Q: The target is an Arm DNA-binding domain-containing protein from Pseudomonadota, and the binder is a nanobody. All structures and effects here are computed, not measured: each effect rests on how a structure prediction model scores the interface.
Target sequence: MALTARQVETARPKEKDYKLSDERGLYLLVKTTGARYWRLKYRIAGKEKKLALGVYPDVSLAEARIKRVKR
Starting nanobody, numbered sequentially along the chain: QVQLVESGGGLVQAGGSLRLSCAASGSISGINAMGWYRQAPGKQRELVAVILNFRRTNYADSVEGRSTISSDNAKNTVYLQLSSLKPEDTAVYYCNAEREPSEDDDDIYNYWGQGTQVTVSS

Folding the sequences together gives this model.
């Protein structure tokens, strides 16, 4: 299920880091400090790789989705 | 490769104030968060305050309204102003810096200072 902008904005830090998944490998990494990082998980040659797409709120959900399409 | 140097701790009477400083040096590019943790005798280390992306702040409930975190980006320094101090604020205060995760790794590089003692007498 895709993330909403409200879910991203209201994500609060917890005792441990956690992830909020969008679609097609995009997720928001929420740190215990409250920092929120956009990450893209994908596979190449059977190996899982991750890309940093930027820091919320400097990079919005819509912008992160655009970066996901751009390779 | 990040060095953090704390200062400003000491002994203070209840109701008093202190300003803690943490100067960062070394490979500081990519640091997205800096903040303060504290550890009282016999207790676990706990978050006190953090400044994210050098502008957004988060505070622990126990110090909200009694503390202010700020930064001087030109000096790569963050400050924690503590006021209305109580004996339960007695702890070693540690500076922490957090780097954005790199490619292929969600782990965060966290860097710690050696700590500065704050003692609040009643």
């Amino acid at each position: 299920m895709a993330l909403t902008a409200r879910q991203v904005e209201t994500a609060r830090p917890k005792e441990k880091d956690y992830k909020l998944s969008d679609e097609r490998g995009l997720y928001l990494l929420v740190k215990t400090t409250g920092a929120r990082y956009w990450r893209l998980k994908y596979r190449i040659a059977g190996k899982e790789k991750k890309l940093a797409l930027g820091v919320y709120p400097d990079v919005s959900l819509a912008e992160a989705r655009i970066k996901r399409v751009k390779r | 490769q990040v060095q953090l140097v704390e200062s400003g701790g000491g002994l203070v009477q209840a109701g008093g104030s202190l300003r803690l400083s943490c100067a960062a040096s070394g490979s500081i590019s990519g640091i997205n968060a800096m903040g303060w943790y504290r550890q009282a005798p016999g207790k676990q280390r706990e978050l006190v305050a953090v400044i994210l992306n050098f502008r957004r702040t988060n505070y622990a409930d126990s110090v909200e309204g009694r503390s202010t975190i700020s930064s001087d980006n030109a000096k790569n320094t963050v400050y924690l102003q503590l006021s209305s101090l109580k004996p339960e604020d007695t702890a070693v205060y540690y500076c922490n810096a957090e780097r954005e995760p790199s490619e292929d790794d969600d782990d965060i590089y966290n860097y710690w200072g050696q700590g500065t003692q704050v003692t609040v007498s009643s």
Does D to P at position 104, in CDR3, render the binder less effective at binding the target?

A: No; D to P at position 104 is predicted to be equally effective, so the starting design remains the current lead. The binder's D104 forms a salt bridge with the target's K49 and hydrogen bonds with K50. P104 gives these up, packs against L51 and pairs backbone to backbone with A52, while the whole pose shifts. Plausibly, the new nonpolar contact offsets the lost charge pairing.

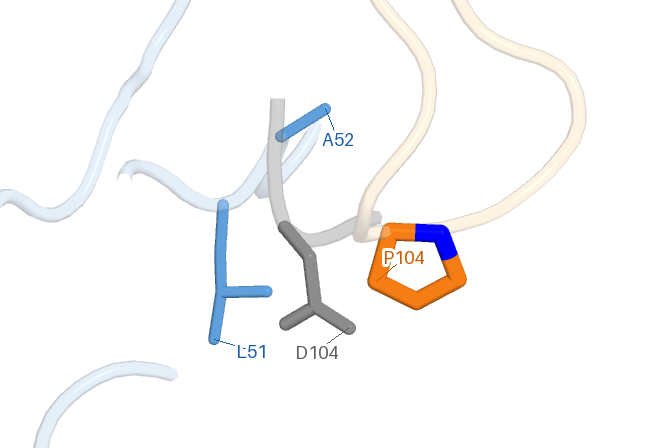
Close-up of D104P, with the old binder laid onto the new pose: old side chain gray, new one orange, and target residues L51 and A52 blue. These views use one predicted model apiece and draw its polar contacts as dashes; only those that persist from model to model count as bonds in the text.

Q: Position 100 is also in CDR3. Is binding to the target diminished in the variant with E to F at position 100?

A: No; with E to F at position 100 it is predicted to be enhanced, and this candidate becomes the current lead. The binder's E100 rests against the target's Y37 and V55. F100 keeps both and adds R39, A52 and G54. A likely reason is that a large aromatic ring suits this mostly nonpolar patch better than a charged acid does.

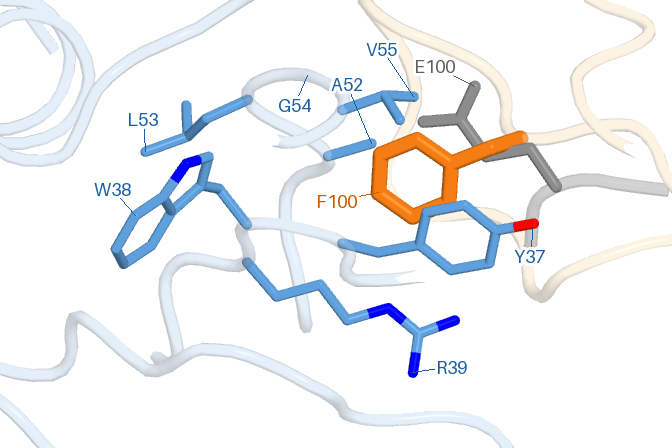
Close-up of E100F, with target residues Y37, W38, R39, A52, L53, G54 and V55.

Q: Now CDR2. Indicate whether L to V at position 52 raises, lowers, or preserves binding to the target.

A: L to V at position 52 lowers it, by prediction, and the current lead stays. The binder's L52 lies against the target's T33, G34 and A35, whereas V52 keeps only A35. The shorter side chain probably covers less of this small surface.

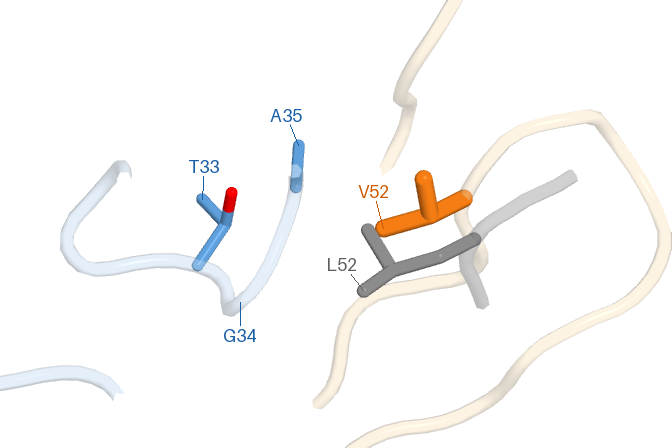
Close-up of L52V, with target residues T33, G34 and A35.

Q: What happens to binding if we go with L to V at position 52 together with N to R at position 58, both in CDR2?

A: With L to V at 52 and N to R at 58, binding is predicted to get weaker, and the current lead is kept. V52 touches the target's T33 and A35 but not G34. At 58, the binder's N58 hydrogen-bonds to the backbone of T33; R58 loses that bond and lies against P13 instead. The lost hydrogen bond may contribute, though the pair can't be split into separate effects here.

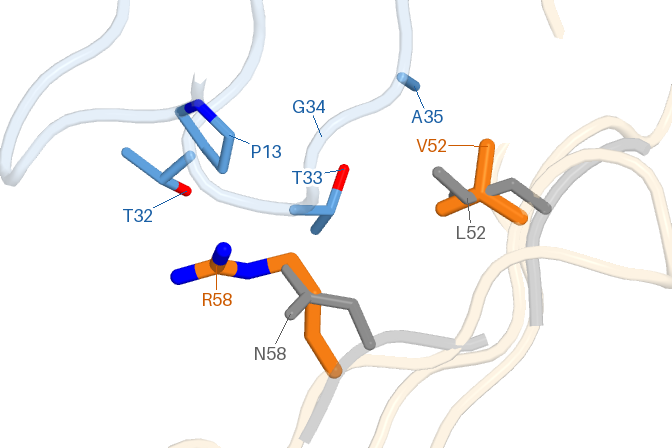
Close-up of L52V and N58R, with target residues P13, T32, T33, G34 and A35.

Q: If you have time, could you check for me whether E to I at position 103, in CDR3, gives the target a stronger partner than the current lead?

A: No, E to I at position 103 gives an equivalent one, as predicted, and the current lead doesn't change. The binder's E103 only grazes the target's L51 and A52, and I103 has no lasting contact at all. With so little touching the target before or after, a small effect is unsurprising.

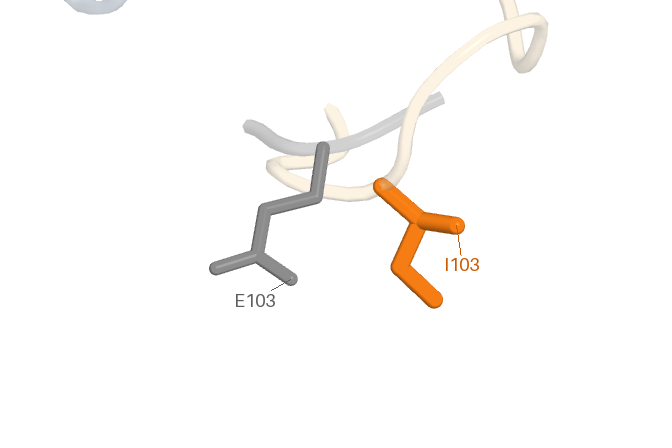
Close-up of E103I; no target residue is close enough to be drawn.

Q: Further along CDR3, does I to M at position 108 render the binder less effective at binding the target?

A: Yes, I to M at position 108 is predicted to be less effective, so the current lead stands. The binder's I108 packs against the target's Y37 and R39, and M108 holds on to neither. The neighbouring D107 also loses its salt bridge with R39. The loss of both a nonpolar contact and a charge pair probably accounts for the drop.

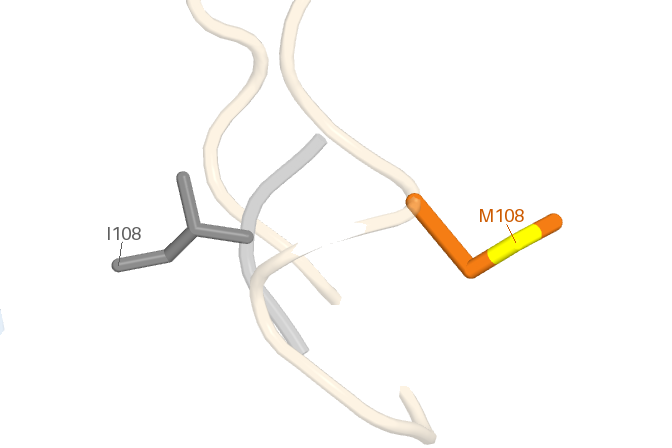
Close-up of I108M, with the old binder laid onto the new pose; no target residue is close enough to be drawn.

Q: Is binding to the target diminished in the variant that combines L to I at position 52, E to M at 98 and F to Y at 100?

A: Yes, with L to I at 52, E to M at 98 and F to Y at 100 it is predicted to be severely diminished, and the current lead remains. In that lead, the binder's L52 covers the target's T33, G34 and A35, E98 pairs with K31 and hydrogen-bonds to Y37, and F100 fills the patch from Y37 to V55. The model can't place the new candidate reliably, so its contacts can't be read. Losing the negative charge beside K31 may matter, but the three substitutions are not separated.

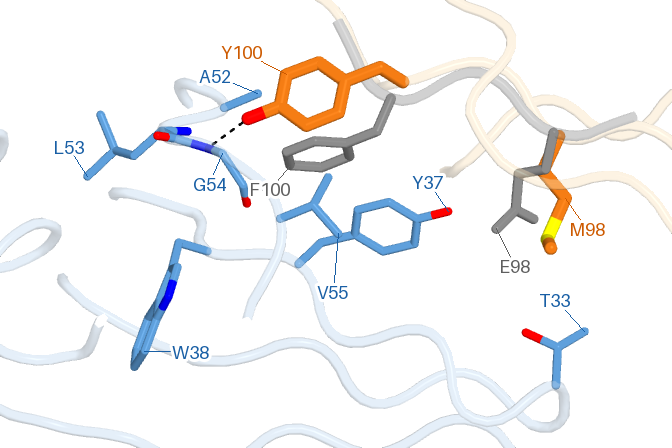
Close-up of F100Y and E98M, with target residues T33, Y37, W38, A52, L53, G54 and V55.

Q: Indicate whether D to P at position 104 plus D to L at position 105 raises, lowers, or preserves binding to the target.

A: D to P at 104 plus D to L at 105 raises it, according to the prediction, and the pair is carried forward as the current lead. The binder's D104 has only slight contact with the target's K50, L51 and A52, while D105 forms a salt bridge with K49. Afterwards P104 packs against L51 and R71 and pairs with the backbone of A52, L105 also covers L51, and P101 reaches A52. Two nonpolar side chains around L51 probably outweigh the lost salt bridge. P104 alone made no real difference in the starting design, but the background has changed since then.

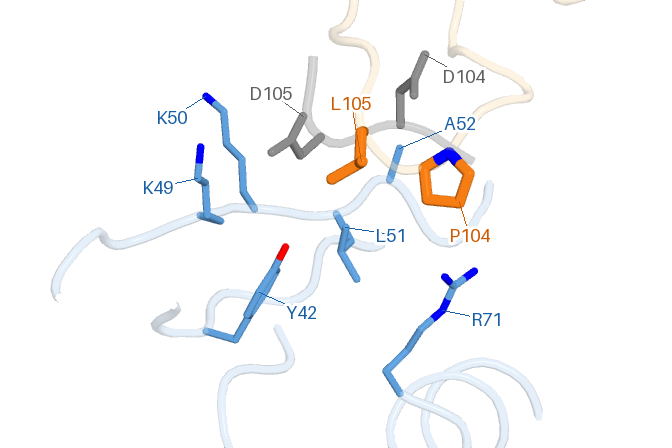
Close-up of D104P and D105L, with target residues Y42, K49, K50, L51, A52 and R71.

Q: What happens to binding if we go with E to N at position 103?

A: With E to N at position 103 it is predicted to improve, and N103 joins the current lead. Neither the binder's E103 nor N103 has a lasting contact with the target. Elsewhere, F100 gains contact with the target's L53 while N32 lets go of V55. These small shifts don't clearly explain the gain.

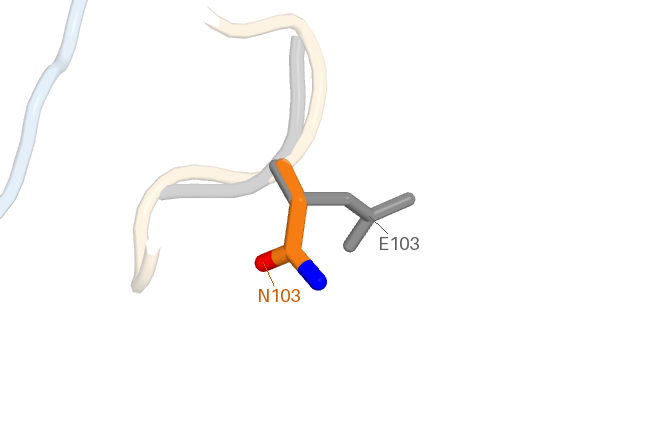
Close-up of E103N; no target residue is close enough to be drawn.

Q: If you have time, could you check for me whether F to N at position 100, P to D at 104 and I to P at 108, all together, give the target a stronger partner than the current lead?

A: No, F to N at 100, P to D at 104 and I to P at 108 together give a much weaker one, by prediction, so the current lead holds. There, the binder's F100 covers the target's Y37, A52, L53, G54 and V55, P104 sits on L51 and R71, and I108 meets Y37. The new candidate has no trustworthy pose. Swapping an aromatic ring for a small polar group at 100 is a plausible contributor, but the blame can't be divided.

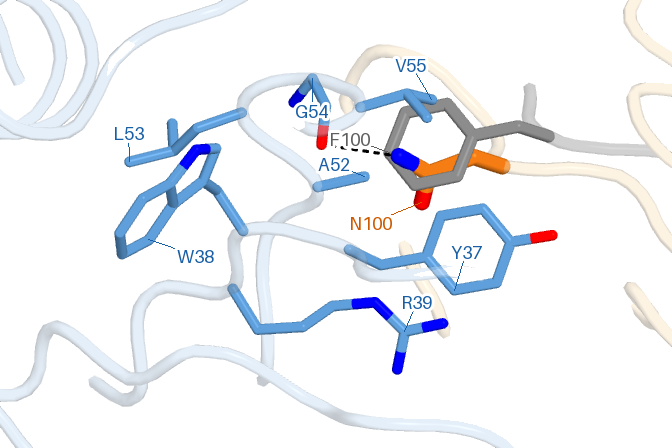
Close-up of F100N, with target residues Y37, W38, R39, A52, L53, G54 and V55.

Q: Back in CDR2, does R to I at position 56 render the binder less effective at binding the target?

A: No; R to I at position 56 is predicted to be equally effective, and the current lead is unchanged. The binder's R56 sits near the target's R36, two positive charges together, and I56 makes no lasting contact. Removing that mild repulsion might have been expected to help, but it makes no real difference here.

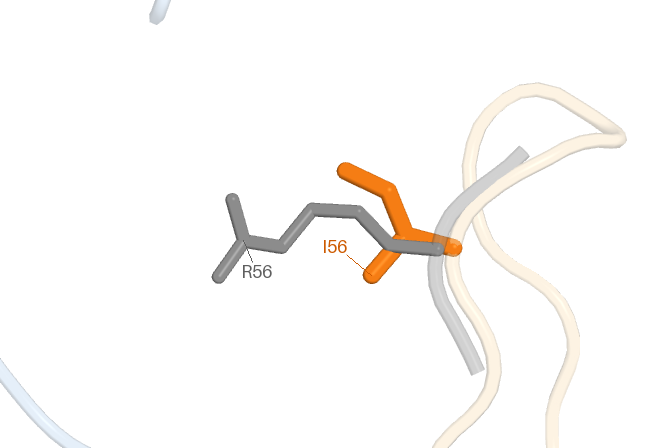
Close-up of R56I; no target residue is close enough to be drawn.

Q: Is binding to the target diminished in the variant with L to F at position 52, E to D at 98 and D to Y at 107?

A: Yes, L to F at 52, E to D at 98 and D to Y at 107 leave it greatly diminished in the prediction, and the current lead survives. In that lead, the binder's L52 lies on the target's T33, G34 and A35, E98 pairs with K31, and D107 forms salt bridges with R39 and K50. No reliable pose emerges for the new candidate. Y107 cannot replace the negative charge of D107, which may be part of the problem, though all three changes arrive together.

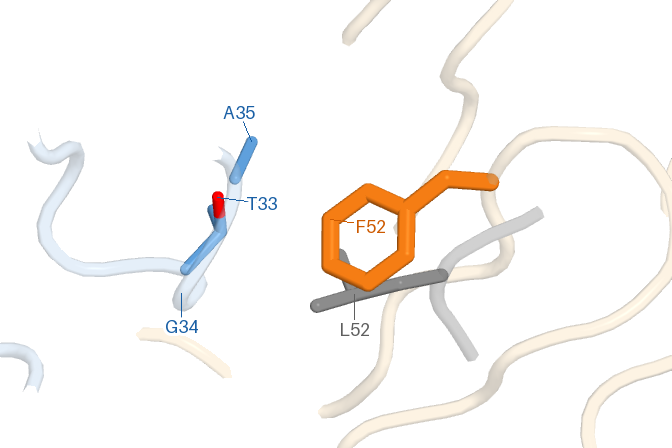
Close-up of L52F, with target residues T33, G34 and A35.

Q: Indicate whether N to R at position 32 in CDR1, V to Y at 50 and F to H at 100 together raise, lower, or preserve binding to the target.

A: N to R at 32, V to Y at 50 and F to H at 100 lower it drastically, as modelled, and the current lead stays in place. Before the change, the binder's N32 hydrogen-bonds to the target's Y37 and packs against it, V50 touches T33, and F100 covers the nonpolar patch. Afterwards the pose is too uncertain to interpret. R32 would bring a positive charge to a surface already rich in them, a possible cost, but no single substitution can be singled out.

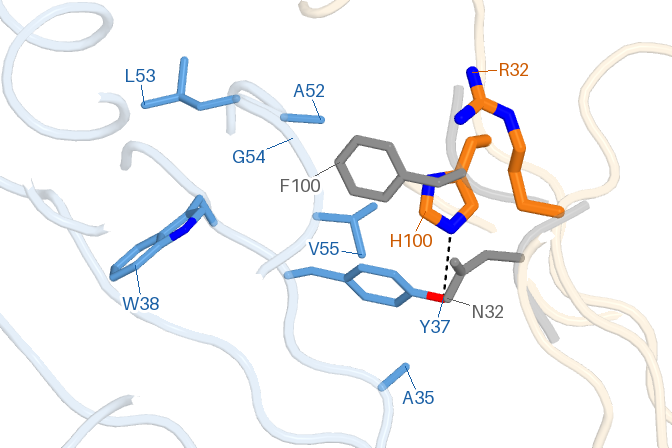
Close-up of F100H and N32R, with target residues A35, Y37, W38, A52, L53, G54 and V55.

Q: What happens to binding if we go with N to D at position 110, near the end of CDR3?

A: With N to D at position 110, binding is predicted to get weaker, and the current lead is retained. The binder's N110 doesn't touch the target, whereas D110 forms a salt bridge with the target's K31. Yet E98 loses its own salt bridge with K31 and its packing on Y37, and P104 comes away from L51. The new acid probably competes with E98 for the same lysine, so a gained salt bridge is no net gain.

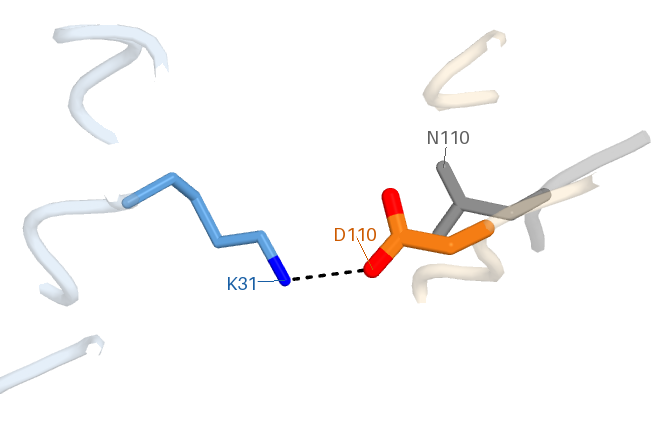
Close-up of N110D, with target residue K31.

Q: If you have time, could you check for me whether N to S at position 32, E to A at 98 and F to E at 100 give the target a stronger partner than the current lead?

A: No, N to S at 32, E to A at 98 and F to E at 100 are predicted to give a far weaker one, and the current lead stays. Its N32 and E98 both hydrogen-bond to the target's Y37, E98 also pairs with K31, and F100 covers the nonpolar patch. The new candidate can't be placed with any confidence. A98 has no charge to offer K31, and E100 no ring for the patch; either loss could contribute, and the test doesn't separate them.

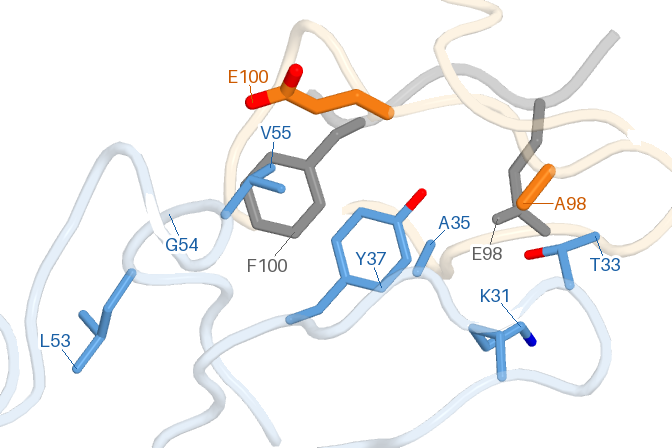
Close-up of F100E and E98A, with target residues K31, T33, A35, Y37, L53, G54 and V55.

Q: Does the combination of P to L at position 104, D to Y at 107 and I to Y at 108 render the binder less effective at binding the target?

A: Yes, P to L at 104, D to Y at 107 and I to Y at 108 make it far less effective in the prediction, leaving the current lead as it was. In the lead, the binder's P104 packs on the target's L51 and R71, D107 forms salt bridges with R39 and K50, and I108 rests on Y37. The new arrangement can't be modelled dependably. Losing the acid at 107 is a reasonable suspect, but only as one of three changes.

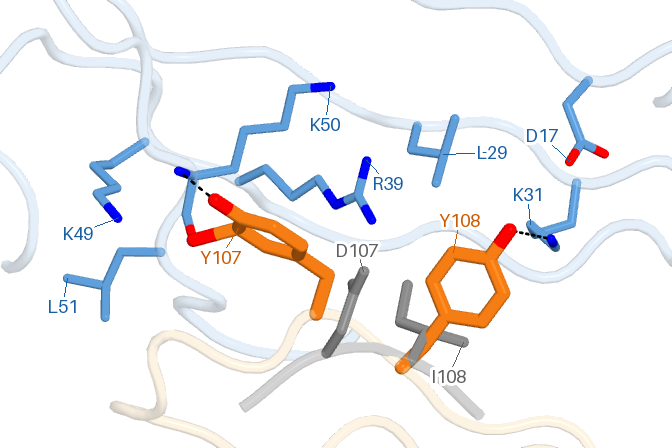
Close-up of I108Y and D107Y, with target residues D17, L29, K31, R39, K49, K50 and L51.

Q: Is binding to the target diminished in the variant with V to P at position 50, L to V at 52 and N to R at 58?

A: No; with V to P at 50, L to V at 52 and N to R at 58 it is predicted to be enhanced, and this candidate becomes the current lead. The binder's P50 keeps V50's contact with the target's T33. V52 touches T33 and A35, giving up G34. R58 swaps N58's hydrogen bond to the backbone of T33 for one to the backbone of T32, and also lies against P13. That extra hydrogen bond may help, since R58 lacked it when 52 and 58 changed without P50. CDR3 has also changed since then, so P50 can't be given the credit.

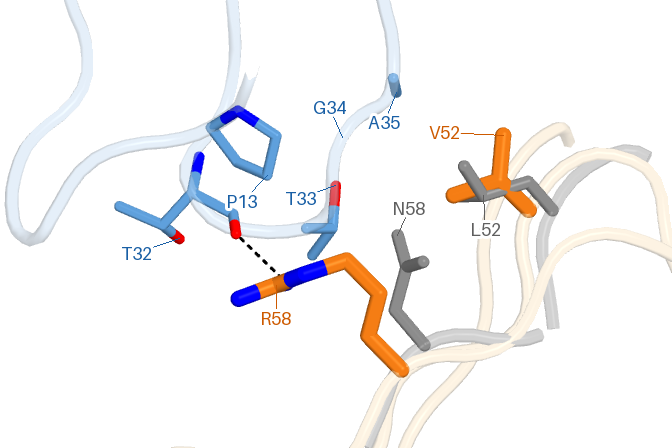
Close-up of L52V and N58R, with target residues P13, T32, T33, G34 and A35.

Q: Indicate whether V to I at position 52 with R to I at position 56 raises, lowers, or preserves binding to the target.

A: V to I at 52 with R to I at 56 preserves it, by prediction, so the current lead keeps V52 and R56. The binder's I52 touches the target's G34 and A35 rather than T33 and A35, and I56 makes no lasting contact. L47 and R58 each pick up a contact with T33. Similar nonpolar contact at 52 probably leaves the balance much as it was.

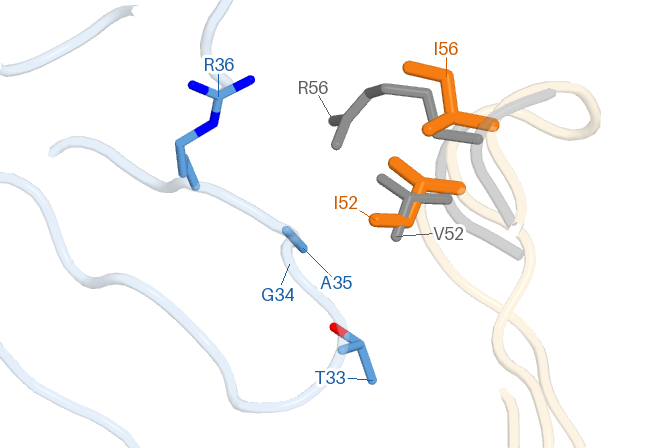
Close-up of V52I and R56I, with target residues T33, G34, A35 and R36.

Q: Which design finishes as the overall best, and how does it compare with the start?

A: The candidate with P50, V52 and R58 does, also carrying F100, N103, P104 and L105. It is predicted to be far better than the starting design, with a confidently modelled interface.
Final nanobody: QVQLVESGGGLVQAGGSLRLSCAASGSISGINAMGWYRQAPGKQRELVAPIVNFRRTRYADSVEGRSTISSDNAKNTVYLQLSSLKPEDTAVYYCNAERFPSNPLDDIYNYWGQGTQVTVSS

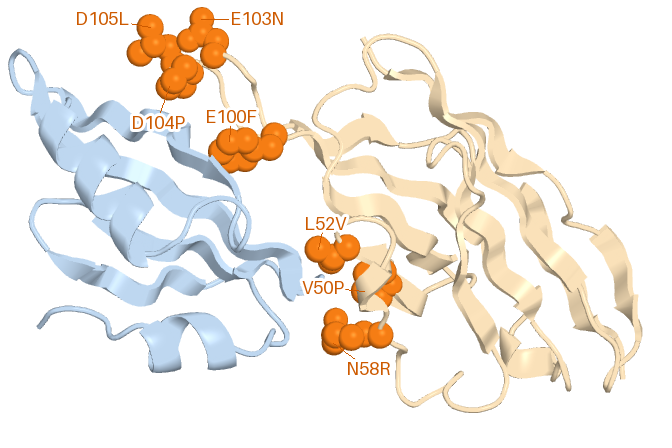
The whole final complex, with the target pale blue, the binder pale orange, and the side chains that differ from the start shown as orange spheres.

Q: What does this target want from a binder?

A: The predictions favor a nonpolar CDR3 centre framed by acids. Position 100 wants a large aromatic: F beats E directly, while Y, N, H and E appear there only within failed combinations. Around the target's L51, P104 and L105 work as a pair. I108 should stay, since M alone weakens the modelled binding.

The acids matter because the target offers K31, R39 and K50. E98 and D107 are best kept, although their replacements were only tested alongside other changes. More acid isn't automatically better, as D110 shows by disturbing E98. N32 is also worth keeping for its contacts with Y37, with the same caution about grouped tests.

In CDR2, position 52 wants a modest nonpolar side chain, judged together with its neighbours: V loses to L alone, but succeeds alongside P50 and R58 in the later design. Position 56 tolerates R or I. N103 is favored for reasons the contacts don't reveal. Above all, avoid changing several contact residues at once: most such triples lose the predicted pose, and they don't show which change is responsible.